# Fitting a minibinder to a SecDF head subdomain

A phenylalanine stands out on one strand of the target, a SecDF P1 head subdomain domain-containing protein from Pedobacter. Its backbone pairs with a strand of an 89-residue minibinder, and the binder's helix rests against it.

Target sequence, possibly a single domain: MKALVNTILILIISFGNALSDVPKNKLQSGWYLITDNKTSTSIKLNKSDKVYMIEKEIFISVKSIAHMEVAMERYGNRNNPILNFTLDSDASSKLGSLSSGFNTNRQMGLIINNKLIQVVTIFGEFSGNKISLAGKFTKEELLKLKTSIEDEKH

Starting binder: MEEEKEIKVSIKINDKEEDLVIKDKKDEIEIYDSNGKLLAQIKKGEYYFAFIDDDFSKDDMIQVFDKLPSIGFLRVFDDDGNSVIITRR

Predicted structure:
Amino acid sequence: MKALVNTILILIISFGNALSDVPKNKLQSGWYLITDNKTSTSIKLNKSDKVYMIEKEIFISVKSIAHMEVAMERYGNRNNPILNFTLDSDASSKLGSLSSGFNTNRQMGLIINNKLIQVVTIFGEFSGNKISLAGKFTKEELLKLKTSIEDEKH
Amino acid sequence: MEEEKEIKVSIKINDKEEDLVIKDKKDEIEIYDSNGKLLAQIKKGEYYFAFIDDDFSKDDMIQVFDKLPSIGFLRVFDDDGNSVIITRR
Repeated sequence: MKALVNTILILIISFGNALSDVPKNKLQSGWYLITDNKTSTSIKLNKSDKVYMIEKEIFISVKSIAHMEVAMERYGNRNNPILNFTLDSDASSKLGSLSSGFNTNRQMGLIINNKLIQVVTIFGEFSGNKISLAGKFTKEELLKLKTSIEDEKH
Repeated sequence: MEEEKEIKVSIKINDKEEDLVIKDKKDEIEIYDSNGKLLAQIKKGEYYFAFIDDDFSKDDMIQVFDKLPSIGFLRVFDDDGNSVIITRR
């Protein structure tokens, strides 16, 4: 049985055994492409029973976020907090190529602190540089996510 | 006085034709069912984005988007926190 281990001892000892030898992996935070390949890494959507498969390589790192802002938007009688990401030009180009490409799985998942926070699906062509996170998040939760991203970027 | 347009469309929800009332206002578009329940609200701006009711789906919004050709792209957030970006092909 192969297992991801997160102890320092197992990190050292497992490195030479052809077994998985990495401590319990800290996924670099950012957007990962979603795949149908069932041999890929599985991850559960936070606050959900839905499970997604992600590609191993990060697609857009949080280091490519140029600006973040928490804002409030009204829907009916509710105020909805939104975390807006402004991407740098390199990440914006990657996002555009995904949305304008012929990739049948035009989905990416945002992973922060090893948690899948949101899945983004793109129908059609998209040339913007902004992604937003909204839904069942409190303002406090979005501010904590923003802080976690800021900490990771340093 | 702000101009408001009312548009009536029919889409399929669960294999049934459902009549919707769309109120196109200066700063937003509101989508109601035939009973007057707010199903979706689209905020106009540099980026159009929508919040949808629990009883309205992202697939329903794709049908509505097809009937509103003046909208270039749309961001829809569901109750799970997922988003869909809908643009013209």

All structures and binding changes here are computed predictions, not laboratory measurements. Residues belong to the binder unless identified as the target's.

## 1. Y47H

Problem: Loop residue Y47 hydrogen-bonds to target N129 and leans on target K130. How does Y47H change predicted affinity?

Solution: It probably raises it, and the replacement is kept. H47 retains only the target K130 contact, while N82 gains a hydrogen bond to target Y52. Packing shifts elsewhere too, leaving the cause unclear.

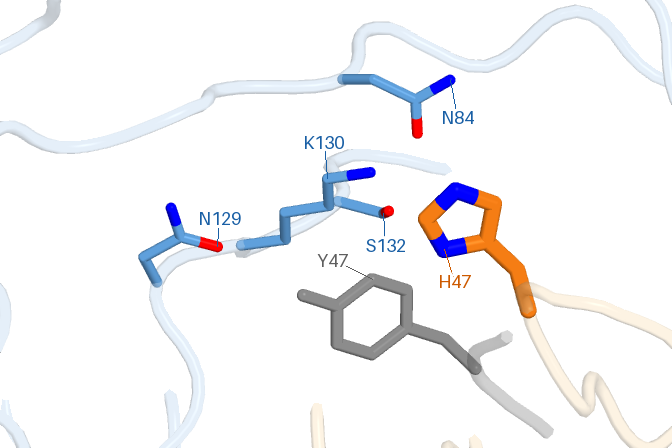
Y47H, with the old side chain gray, the new one orange, and target residues including N129 and K130 blue. Each close-up shows one of several predicted models, with close polar atoms joined by dashes; the description keeps to bonds found in a majority of the models.

## 2. F73W

Problem: F73, on strand 6, currently has no lasting target contact. What is the net effect of F73W?

Solution: A predicted loss, so phenylalanine stays. Tryptophan finds no steady partner either, and the salt bridge from E46 to target K130 disappears. The larger ring may disturb its neighbors.

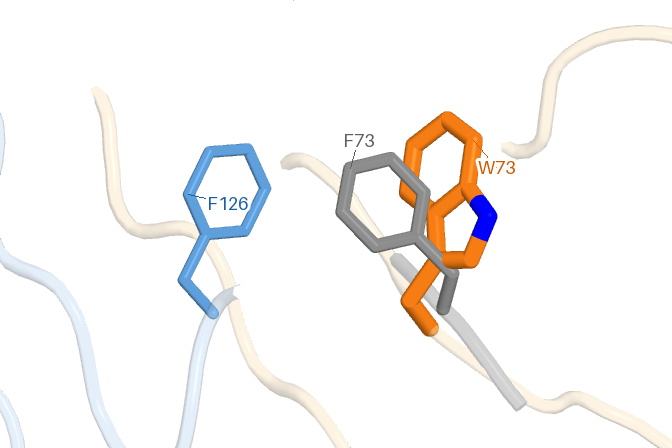
F73W beside target F126.

## 3. H47N

Problem: H47 rests against target K130. In which direction does H47N move binding?

Solution: Neither way appreciably, by prediction, and H47 remains. Asparagine only grazes target K130, suggesting that close packing here matters little.

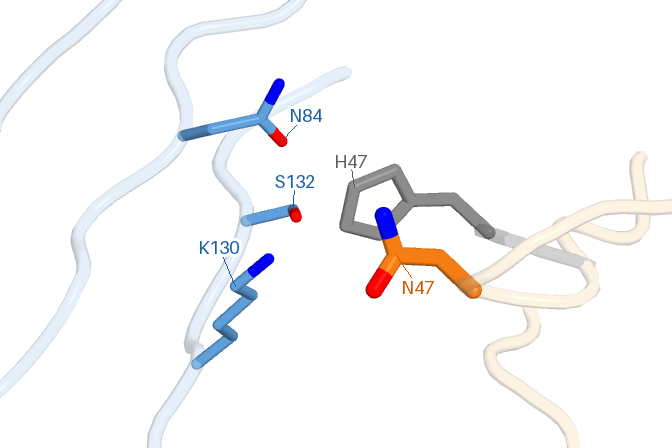
H47N with target N84, K130 and S132.

## 4. I85V

Problem: I85, on strand 7, nestles against target V120, I122 and F126, and its backbone pairs with target T121 and F123. Does I85V bind more tightly than the best design so far?

Solution: No, predicted binding is weaker, and I85 stays. The mutant cannot be placed reliably on the target. Valine, one carbon smaller, may underfill this hydrophobic patch.

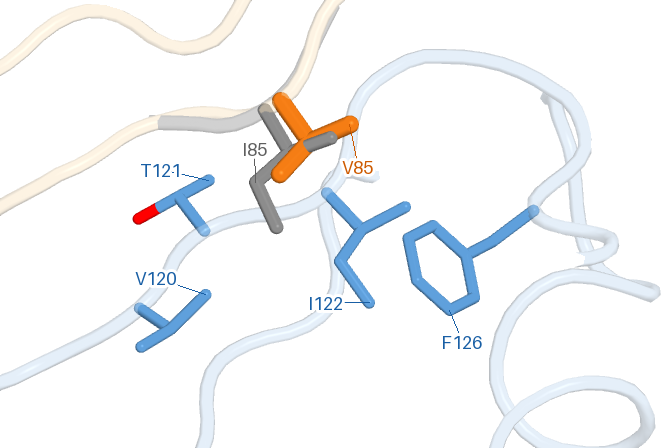
I85V among target V120, I122 and F126.

## 5. Q41Y+T87Y

Problem: Q41, on strand 4, brushes target G76 and N77. T87, on strand 7, hydrogen-bonds to the backbone of target F123 and E125 and touches target F126. Would Q41Y+T87Y hurt the binder's grip?

Solution: Yes, it is expected to weaken it, and both are dropped. The binding arrangement becomes uncertain. A ring at 87 might crowd the paired strands, but either tyrosine could be responsible.

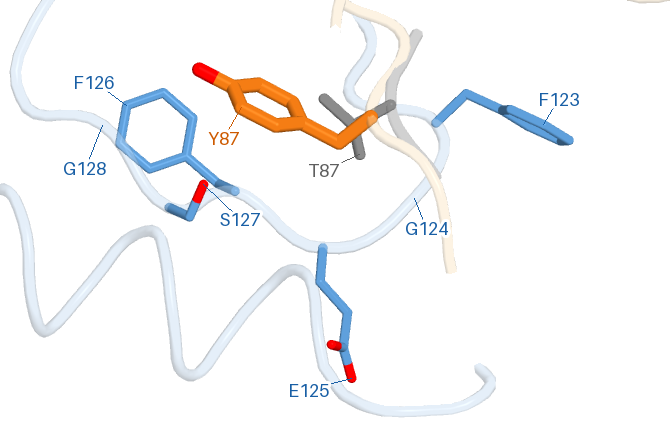
T87Y along target F123 through G128.

## 6. D79E

Problem: Loop residue D79 hydrogen-bonds through its backbone to target K136. True or false: D79E would outperform the best design so far.

Solution: False, they roughly tie in predicted binding, so D79 stays. Glutamate keeps the same bond, presumably because a backbone contact depends little on side-chain length.

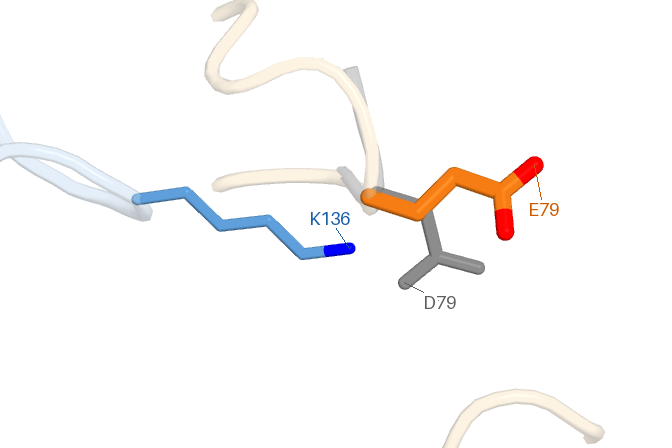
D79E beside target K136.

## 7. H47Y+F77Y

Problem: H47 touches target K130, and F77, on strand 6, covers target S132 and A134. How does H47Y+F77Y change affinity?

Solution: Predicted affinity falls sharply, and neither is kept. No dependable complex emerges. H47Y undoes an earlier gain, and a hydroxyl at 77 may be costly to bury, though F77Y is not tested alone.

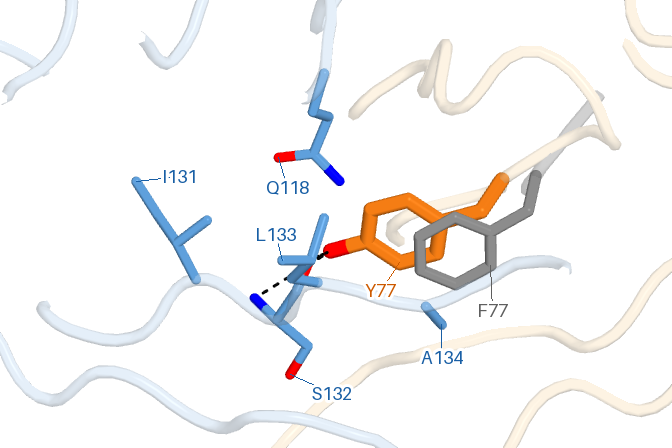
F77Y with target Q118, S132 and A134.

## 8. H47D+N82W

Problem: H47 meets target K130. N82, on strand 7, hydrogen-bonds to target Y52 and the backbone of target V119. What is the net effect of H47D+N82W?

Solution: A large predicted loss, so both are discarded. The binder has no trustworthy placement. Tryptophan probably cannot reproduce the small amide's bonds, although D47 may contribute too.

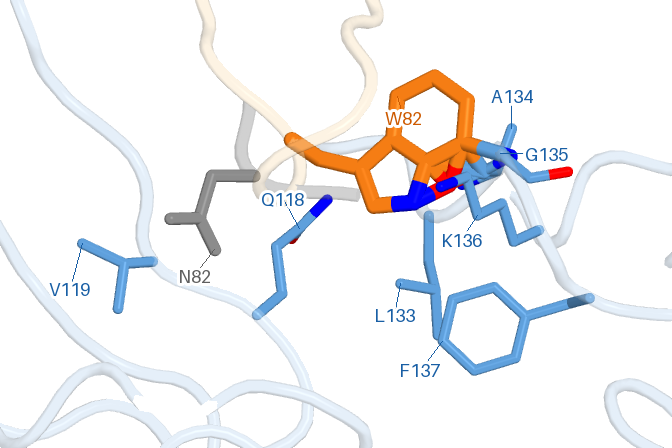
N82W near target Q118, V119 and L133 through F137.

## 9. N82Y+I85Y

Problem: On strand 7, N82 bonds to target Y52 and V119, while I85 fills the patch around target V120. Which way does N82Y+I85Y move binding?

Solution: Downward, by prediction, and the pair is dropped. Its contacts are too uncertain to read. Either ring might be too bulky for close strand pairing.

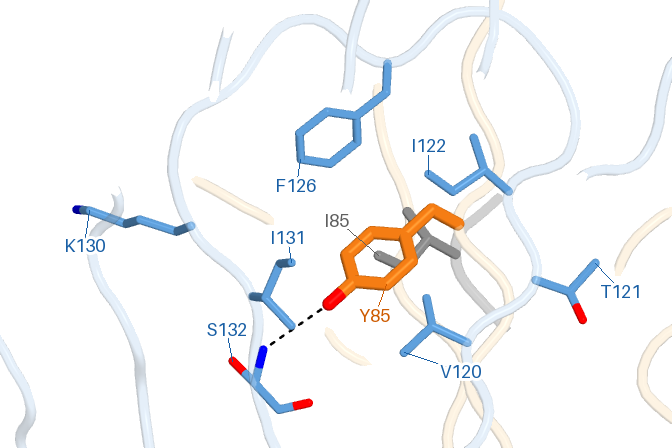
I85Y among target V120, I122, F126 and I131.

## 10. N82D

Problem: N82 offers its amide to target Y52 and the backbone of target V119. Does N82D bind more tightly?

Solution: No, computed binding is far weaker, so N82 remains. No reliable complex is found. Aspartate is similar in size, which points to its negative charge or missing hydrogen-bond donor as the likely trouble.

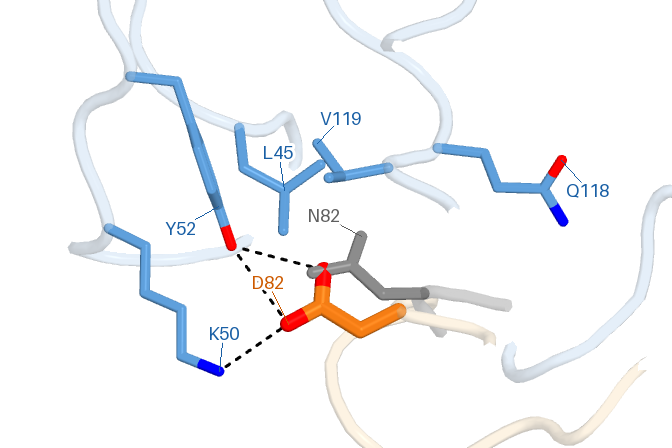
N82D with target K50, Y52 and V119.

## 11. F77V+I85V

Problem: F77 lies over target S132 and A134, and I85, one strand away, over target V120, I122 and F126. Would F77V+I85V hurt the grip?

Solution: Yes, severely in the prediction, and neither is kept. The binder's position is unresolved. The loss exceeds that of I85V alone, suggesting that valine also covers too little surface at 77.

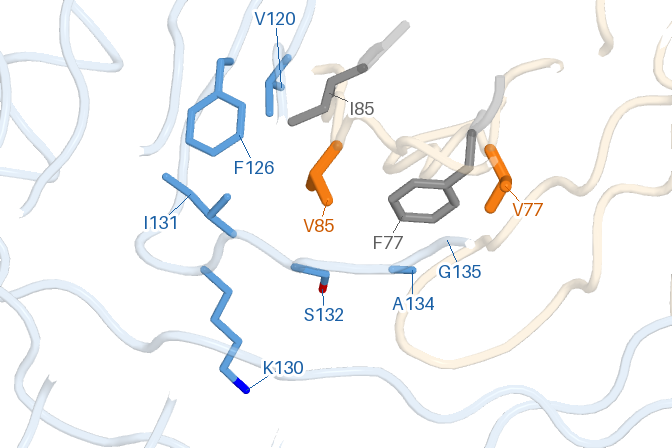
F77V+I85V facing target V120, F126, S132 and A134.

## 12. F73E+D78N

Problem: Neither F73 on strand 6 nor D78 in the following loop touches the target steadily. True or false: F73E+D78N would outperform the best design so far.

Solution: True, predicted binding improves, and both carry forward. E73 skims target F126, and N78 skims target G135 and K136. Elsewhere, F51 regains contact with target I82, while D80 loses its salt bridge to target K50. These contacts do not reveal which replacement helps, or why.

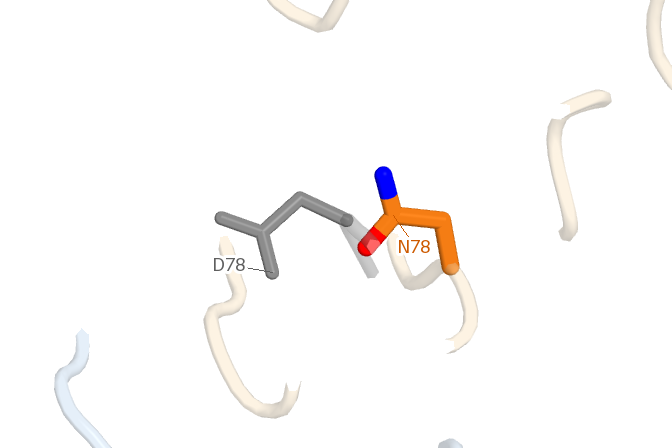
D78N, with no target residue near enough to draw.

## 13. A50L+D79Y

Problem: A50, on strand 5, has no regular target partner. D79 now forms a salt bridge with target R78 and touches target K136. How does A50L+D79Y change affinity?

Solution: It is predicted to lower it greatly, so both are dropped. No convincing complex forms. Tyrosine cannot supply the salt bridge, and leucine might strain the binder's fold; either could matter.

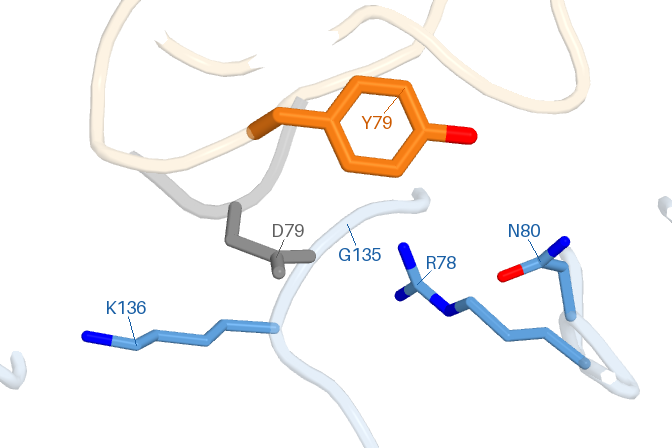
D79Y laid onto the earlier design's pose, near target R78 and K136.

## 14. R75Q

Problem: R75, on strand 6, hydrogen-bonds to the backbone of target K130. What is the net effect of R75Q?

Solution: A large predicted gain, and it is kept. Q75 settles against target S132 and bonds to its backbone, while E46 and L38 pick up contacts with target K130 and Y75, respectively. A shorter, neutral side chain probably fits better and avoids positive charge beside the target's lysine.

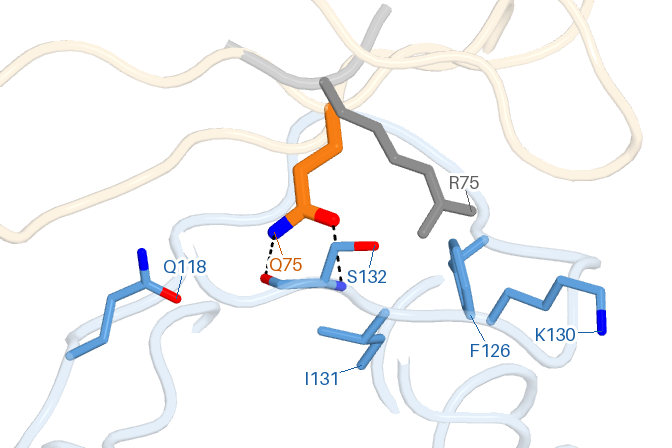
R75Q with target F126, K130 and S132.

## 15. N78D+D79Q

Problem: Loop residues N78 and D79 lightly touch target G135, and D79 also brushes target K136. Which way does N78D+D79Q move binding?

Solution: Predicted binding is about level, so neither is adopted. Both positions still make only glancing contacts, which may explain why moving the charge matters little.

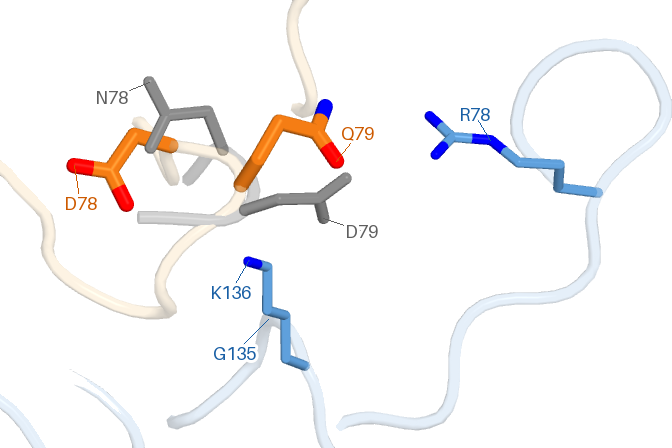
N78D+D79Q near target R78, G135 and K136.

## 16. F77L+T87S

Problem: F77 now covers target I82 and S132 through A134. T87 bonds to the backbone of target F123 and E125. Does F77L+T87S bind more tightly?

Solution: Yes, tighter binding is predicted, and both are kept. L77 still covers target S132 and A134. S87 preserves the strand pairing and adds contact with target G124. Smaller side chains may let the surfaces settle together, but neither can be credited alone.

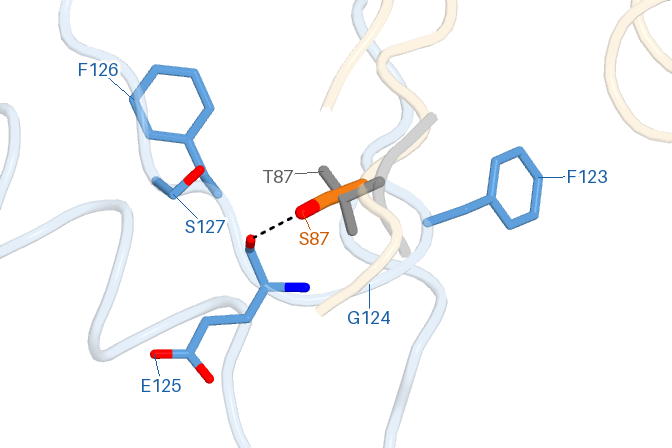
T87S along target F123 through S127.

## What this target wants

The best design overall carries Y47H+F73E+R75Q+F77L+D78N+T87S and is predicted to bind far better than the start.

Final sequence: MEEEKEIKVSIKINDKEEDLVIKDKKDEIEIYDSNGKLLAQIKKGEHYFAFIDDDFSKDDMIQVFDKLPSIGELQVLNDDGNSVIISRR

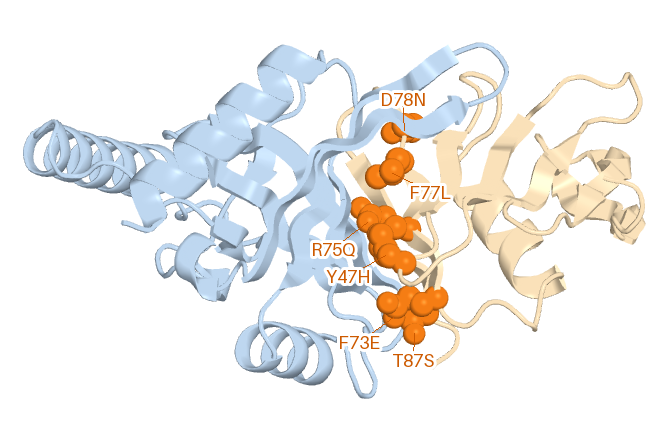
The final complex, with the target pale blue, the binder pale orange, and changed side chains as orange spheres.

The predictions favor a binder strand whose backbone, from 81 to 89, pairs with target V119, T121, F123 and E125. Along it, they prefer asparagine at 82, facing target Y52, isoleucine at 85, against target V120 and F126, and a small hydroxyl-bearing residue at 87. I62 and V84 meet target F123, while F49 and F51 cover target I82, though these four binder positions are untested.

On the neighboring strand, they favor neutral glutamine at 75 and a hydrophobic leucine or phenylalanine at 77. Glutamate suits 73, where it ultimately hydrogen-bonds to target S127 and G128. In the loops, histidine or asparagine serves at 47, and acidic or amide side chains at 78 and 79.

They disfavor aspartate at 82, valine at 85, tryptophan at 73 and probably valine at 77. Every mutant bringing a new aromatic side chain to 77, 79, 82, 85 or 87 also loses predicted binding, although each carries a second replacement.